Target, a bacterial GST N-terminal domain-containing protein: MNQPSYELFIMPTCPFCLKVLSFMKSKGIELPLKDTTADPVARQRLLDVGGKTQVPCLFIDGKPLYESNDIIDYLDNAF

Starting nanobody: EVQLVESGGGLVQAGGSLRLSCVASGITVSTAILAWYRQPPGNERDWVATIYLNVTLYADSVKGRFTVSRDNAKNTLYLQMNSLEPEDTATYYCWDSENNIWGQGTLVTVSS

Folding the sequences together gives this model.
């Protein structure tokens, strides 16, 4: 079964983002990261698709999932 | 009381290396969210690197040249800076994200 496509939108000093990243590293999960501070195209896409620039946000086949705890729960079950 | 004290700055020629230290008290470096920032003369502070548990992140401008690390026994954060360029000239600060505490800064000057 094919895996969904993933992108994780972050800011590099955001505590909630770092907690998601730490969880991912502990479980051996690697996903493409989009730094919304450094990449204004990523920030605009997060706003356009997600409706807000809040991070962390995990795009799953282009659909936004917000909230670090929900992201961690999703990743824990999918990987 | 949280305190951060940077050291190790100085004058270095382009292509050279320096290691900065940030000694912490009032927090535990092994579990803290810590970052390095730099402020070039006459400019705003720019993010350089973050470390939290097993995660390290770097600004694109320093990737491959700078390495953040820590010595938990000494409660100390490090920034190893290699292949230094004149554009790296700045006052370097360590920062505790959760308490919003900055160190006093240490000046790095890279001559051409």

Residues are numbered sequentially along each chain, not by an antibody scheme. The site combines the target's P12 and T13 loop, a helix face running from P15 to S26, and the strand residues I10, L33 and D35. The starting binder meets it mainly through CDR2, helped by I33 in CDR1, framework W47 and W95 in CDR3. All structures and binding effects here are computed, not measured.

## Mutant 1: lysine at 52

What does Y52K+L53N do in the binder's CDR2?

Result: The calculation strongly disfavors it, and finds no reliable binding orientation. Binder Y52 lies against target L18, K19 and S22, while L53 only grazes S22. Lysine may be a poor replacement for a ring covering L18, though L53N could also contribute.

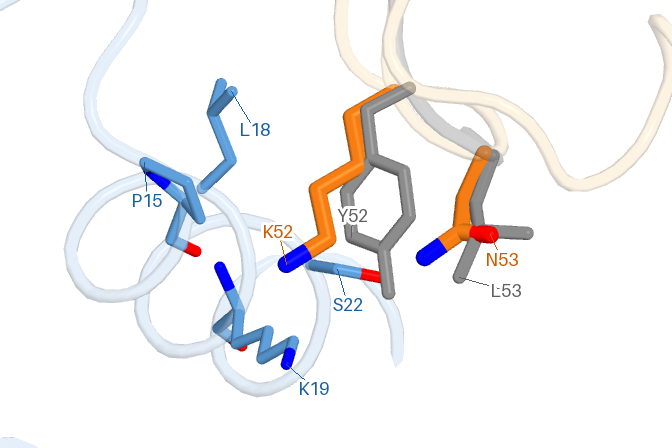
Y52K+L53N laid onto the earlier pose near target P15, L18, K19 and S22, with old side chains gray, new ones orange and target residues blue. In every panel, a dashed line is a polar contact in that particular model; the text follows the consensus of the predictions, so the two can differ.

## Mutant 2: two phenylalanines

How does Y52F+L53F fare at the same positions?

Result: Predicted binding is far weaker, with no dependable pose. Position 52 keeps its ring but loses its hydroxyl, and 53 gains bulk. The old contacts do not reveal which matters.

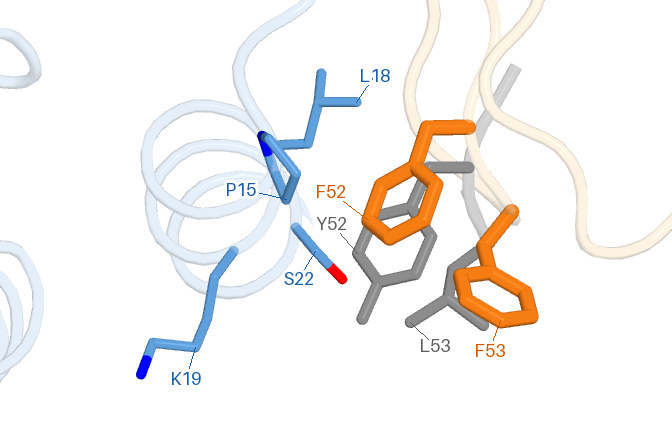
Y52F+L53F with target P15, L18, K19 and S22.

## Mutant 3: acids in CDR2

What happens with N54D+T56E?

Result: This mutant is predicted to bind more tightly and becomes the best design so far. Binder N54 hydrogen-bonds to target S22 and S26 and, through backbone, to K25. D54 keeps only the S22 bond and still rests against K25, whose positive charge may suit a carboxylate. Position 56 has no lasting contact before or after. Neither substitution can take sole credit, and both are carried forward.

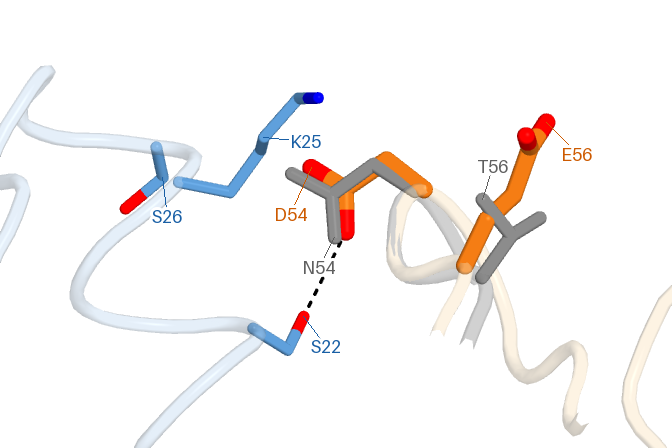
N54D+T56E with target S22, K25 and S26.

## Mutant 4: tryptophan and methionine

What is the effect of V55W+L57M in CDR2?

Result: The predicted effect is strongly negative, and the binder's placement becomes uncertain. Its V55 sits against target L21 and S22, and L57 against P12 and L21. Both replacements are hydrophobic, so shape may be the problem.

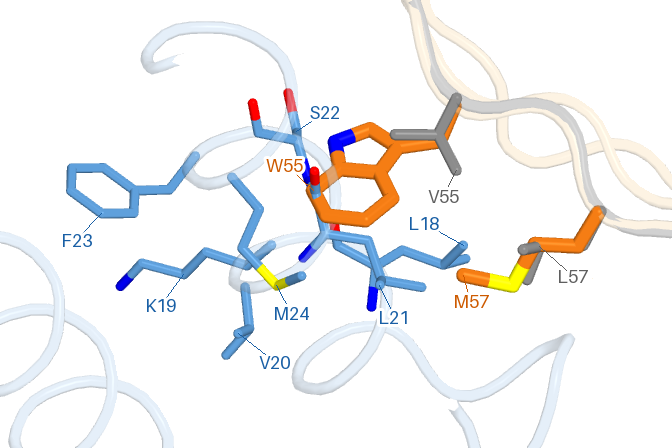
V55W+L57M laid onto the earlier pose beside target L18, L21 and S22.

## Mutant 5: CDR2 and CDR3

How does T50N+S97L compare?

Result: It is predicted to bind much worse. Like T50, binder N50 hydrogen-bonds to the backbone of target P12, but it loses the packing against P12 and L18. L97 makes fuller contact with T13 and P15 than serine does, and binder L57 now reaches L18. These gains may not repay the loss of threonine's snug fit.

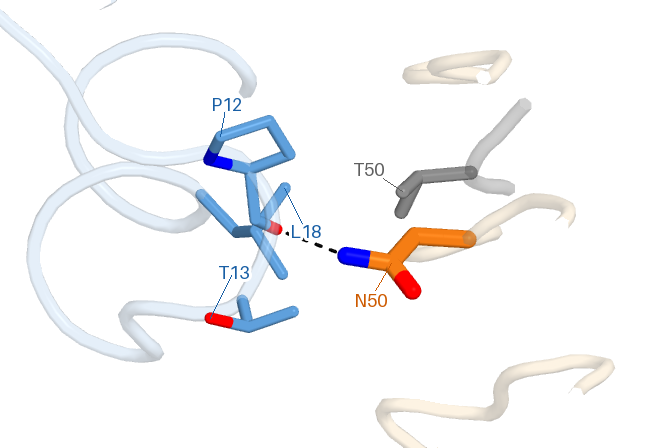
T50N with target P12, T13 and L18.

## Mutant 6: two hydroxyls

What follows from A35T in CDR1 together with L53S?

Result: The calculation disfavors the pair. Binder T35 presses against target T13, which alanine only brushes, and S53 remains as marginal to S22 as leucine. The contacts leave the decline unexplained.

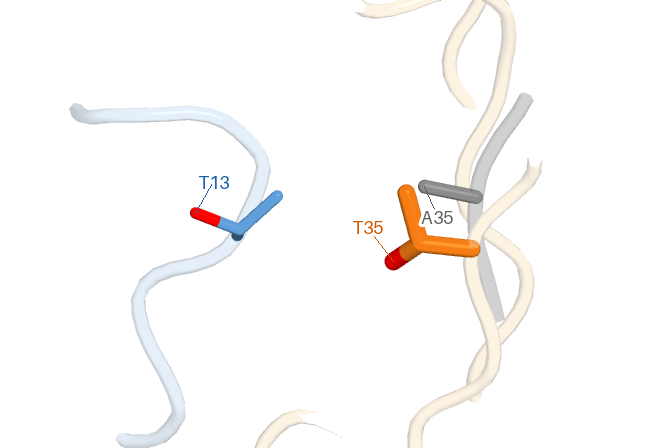
A35T with target T13.

## Mutant 7: glutamate and glutamine

What does D54E+L57Q change in CDR2?

Result: Binding is predicted to be much weaker. Binder E54 keeps the charge and the contact with target K25, but loses the hydrogen bond to S22. Q57 still meets L21 but leaves P12. Aspartate's shorter reach and leucine's nonpolar branch may each fit better.

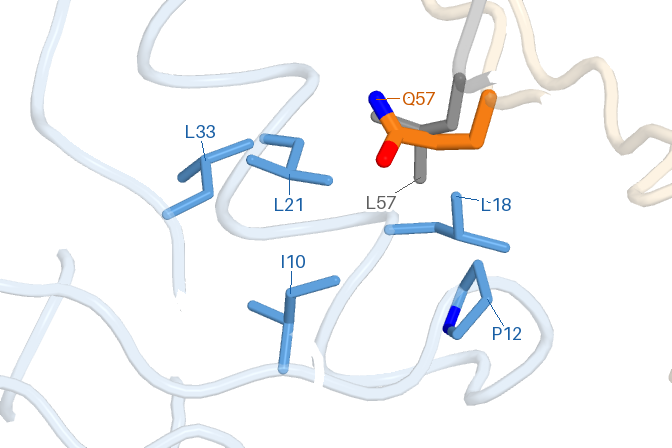
L57Q with target I10, P12, L18, L21 and L33.

## Mutant 8: tyrosine at 55

How does the calculation treat L53Q+V55Y?

Result: It is heavily disfavored, and no trustworthy pose emerges. Binder L53 has little contact to lose, whereas V55 nestles against target L21 and S22. As with tryptophan, a ring may be too large here.

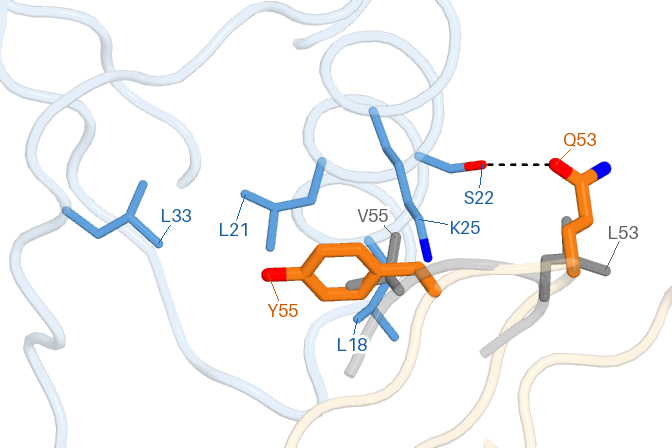
L53Q+V55Y with target L18, L21, S22 and K25.

## Mutant 9: alanine and proline

What about T50A+L57P?

Result: The mutant is predicted to bind far worse, without a clear docking position. Binder T50 and L57 both meet target P12. Alanine has no hydroxyl to offer its backbone, while proline shortens the reach toward L21 and may distort the binder's strand.

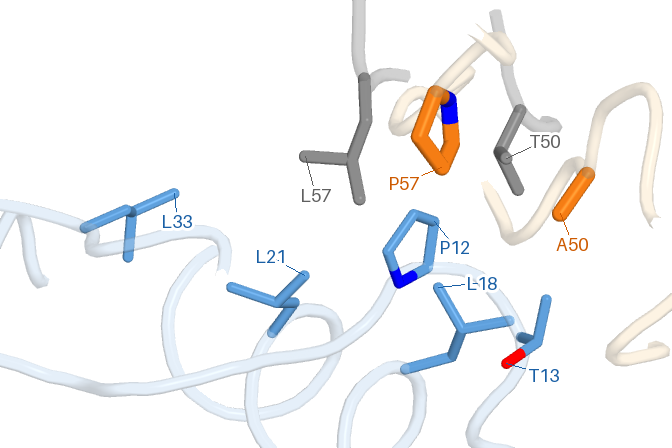
T50A+L57P with target P12, T13, L18 and L21.

## Mutant 10: glutamine at 35

What happens when A35Q accompanies L53S?

Result: The predicted effect is large and negative, even though binder Q35 lies against target T13 and S53 now hydrogen-bonds to S22. This differs from mutant 6 only at 35, so glutamine fares worse there than threonine, perhaps because a long polar side chain is hard to accommodate.

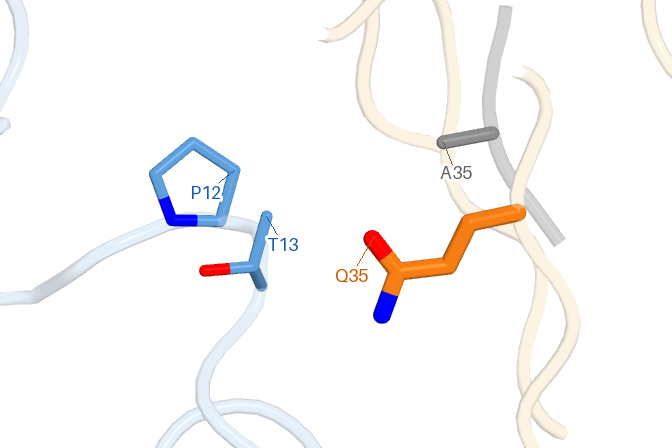
A35Q with target P12 and T13.

## Mutant 11: CDR1 and CDR2

How does I33N+D54Y fare?

Result: Far weaker binding is predicted, and the complex cannot be modelled reliably. Binder I33 covers target P15 and L18, a nonpolar patch that probably suits asparagine poorly. Tyrosine also replaces the small acid beside S22 and K25.

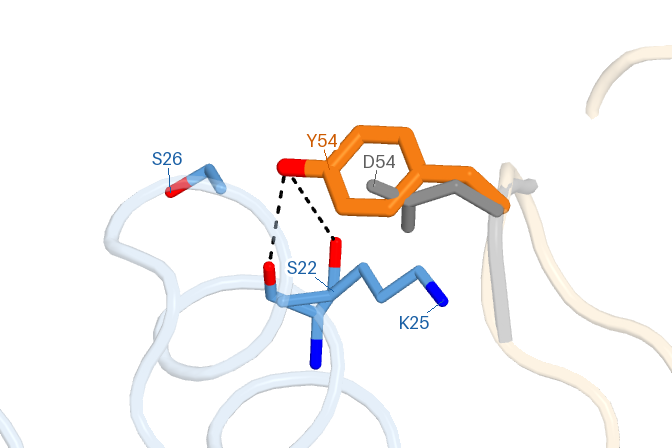
D54Y with target S22, K25 and S26.

## Mutant 12: two histidines

What does Y52H+V55H do in CDR2?

Result: The calculation strongly disfavors it and leaves the orientation in doubt. In the best design so far, binder Y52 rests on target L18, and V55 on L21 and S22. Polar imidazoles may cover those leucines less well.

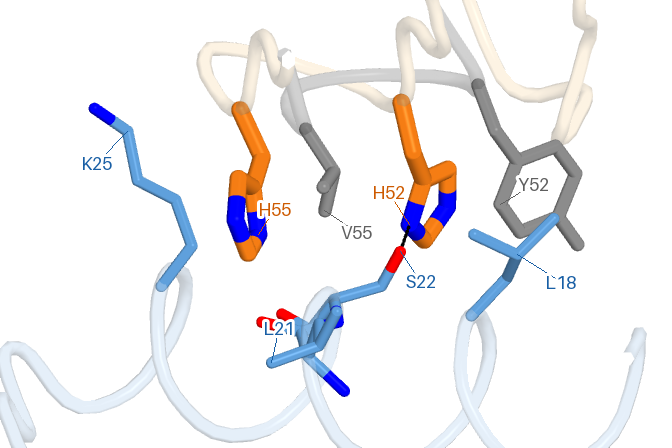
Y52H+V55H with target L18, L21, S22 and K25.

## Mutant 13: leucine and threonine

How does A35L+D54T compare?

Result: It is predicted to bind worse. Binder L35 adds contact with target T13. T54 stays against K25 and gains a backbone hydrogen bond to it, but gives up the S22 bond and the negative charge. That loss or crowding at 35 could be responsible.

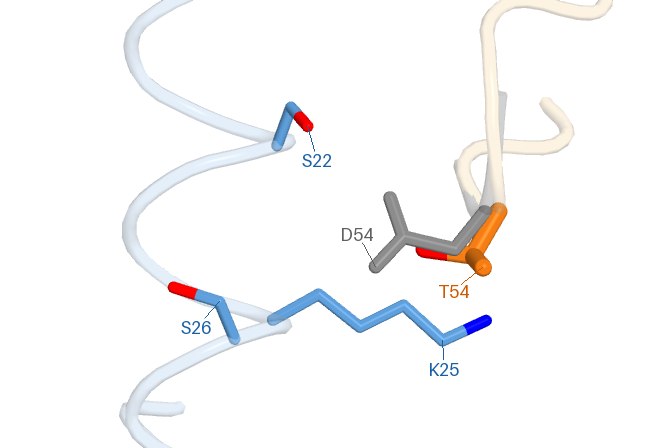
D54T with target S22, K25 and S26.

## Mutant 14: opposite charges

What is the effect of S30R in CDR1 with S97E in CDR3?

Result: The pair is strongly favored by the calculation and becomes the best design so far, so both substitutions are kept. Binder S97 only skims target T13 and P15, whereas E97 settles against P15. Position 30 makes no persistent contact as serine or arginine. So modest a change in contacts does not explain the size of the gain, and either substitution may contribute.

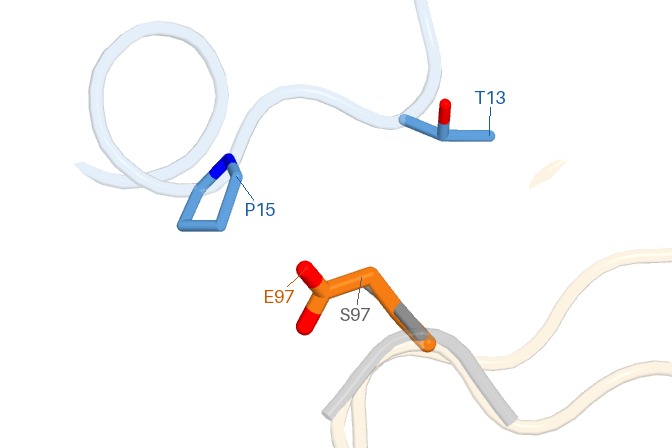
S97E with target T13 and P15.

## Mutant 15: asparagine and tyrosine

What follows from V55N+L57Y in CDR2?

Result: Predicted binding is much worse, with no convincing pose. Binder V55 and L57 share target L21. Making one polar and the other bulky probably disrupts that hydrophobic cluster.

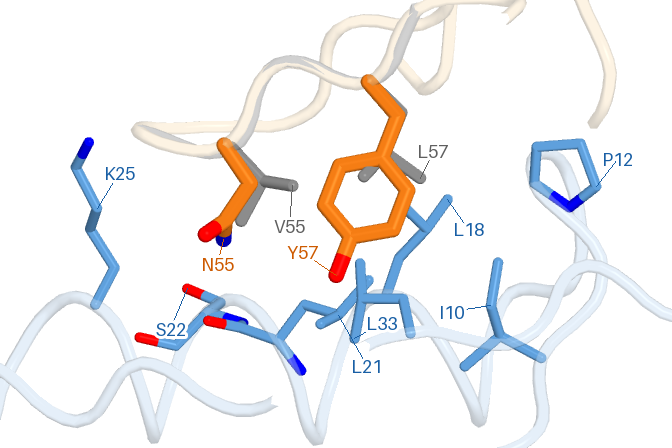
V55N+L57Y laid onto the earlier pose near target P12, L21 and S22.

## Mutant 16: serine and lysine

How does I33S+E97K fare?

Result: The predicted effect is sharply negative. Binder S33 loses target P15 and scarcely reaches L18. K97 still lies on P15 with its charge reversed, and binder D54 gains a backbone hydrogen bond to K25. Uncovering the nonpolar patch, reversing the charge, or both may account for the decline.

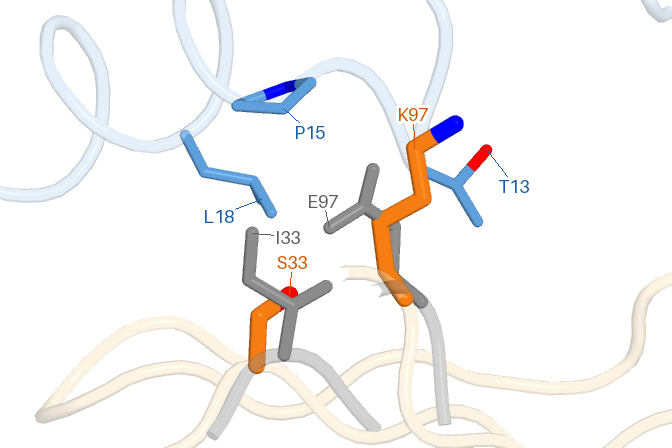
I33S+E97K with target T13, P15 and L18.

## Mutant 17: two arginines

What does Y52R+E97R do?

Result: It is predicted to bind far more weakly. Binder R52 only brushes target P15 and L18, giving up tyrosine's firm contact with L18. R97 keeps P15 and hydrogen-bonds to the T13 backbone, and D54 again gains a backbone bond to K25. The lost packing, or added positive charge near a lysine-bearing helix, may outweigh those bonds.

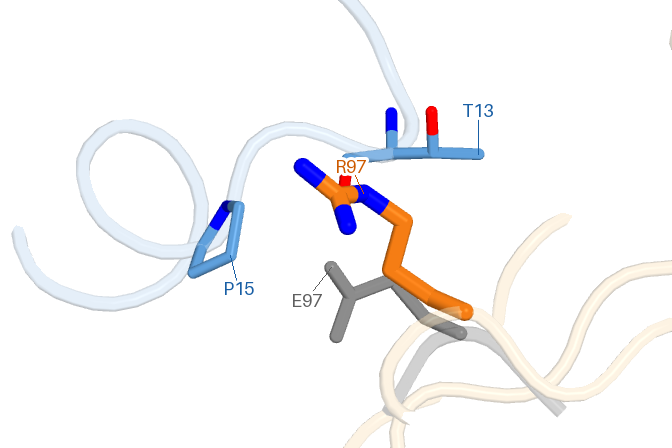
E97R with target T13 and P15.

## What this target wants

The best design overall is mutant 14, carrying S30R+N54D+T56E+S97E: EVQLVESGGGLVQAGGSLRLSCVASGITVRTAILAWYRQPPGNERDWVATIYLDVELYADSVKGRFTVSRDNAKNTLYLQMNSLEPEDTATYYCWDEENNIWGQGTLVTVSS

It is predicted to bind far better than the starting nanobody, with a confidently modelled interface.

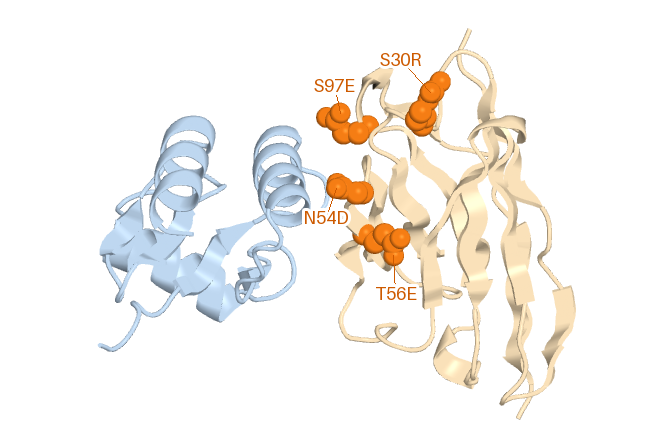
The final complex, with the target pale blue, the binder pale orange and side chains that differ from the start as orange spheres.

The predictions favor keeping the nonpolar center intact: binder I33 on target P15 and L18, Y52 on L18, and the branched V55 and L57 around L21. Binder T50 combines a hydrogen bond to the P12 backbone with packing on L18. W47 on P12 and W95 on T13 complete the interface, though neither is varied.

Around that center, the calculation favors a short acid at binder 54, beside target S22 and K25, and glutamate at 97, against P15. These arrive with E56 and R30 respectively, which make no lasting contact. Because substitutions come in pairs, preferences at single positions remain inferences.

The predictions argue against rings at binder 55, polar replacements at 33, 55 or 57, positive charges at 52 or 97, and enlarging A35. They also favor leaving Y52 and L53 as they are. Several disfavored mutants gain a contact or hydrogen bond, so preserving the existing fit appears to matter more than adding to it.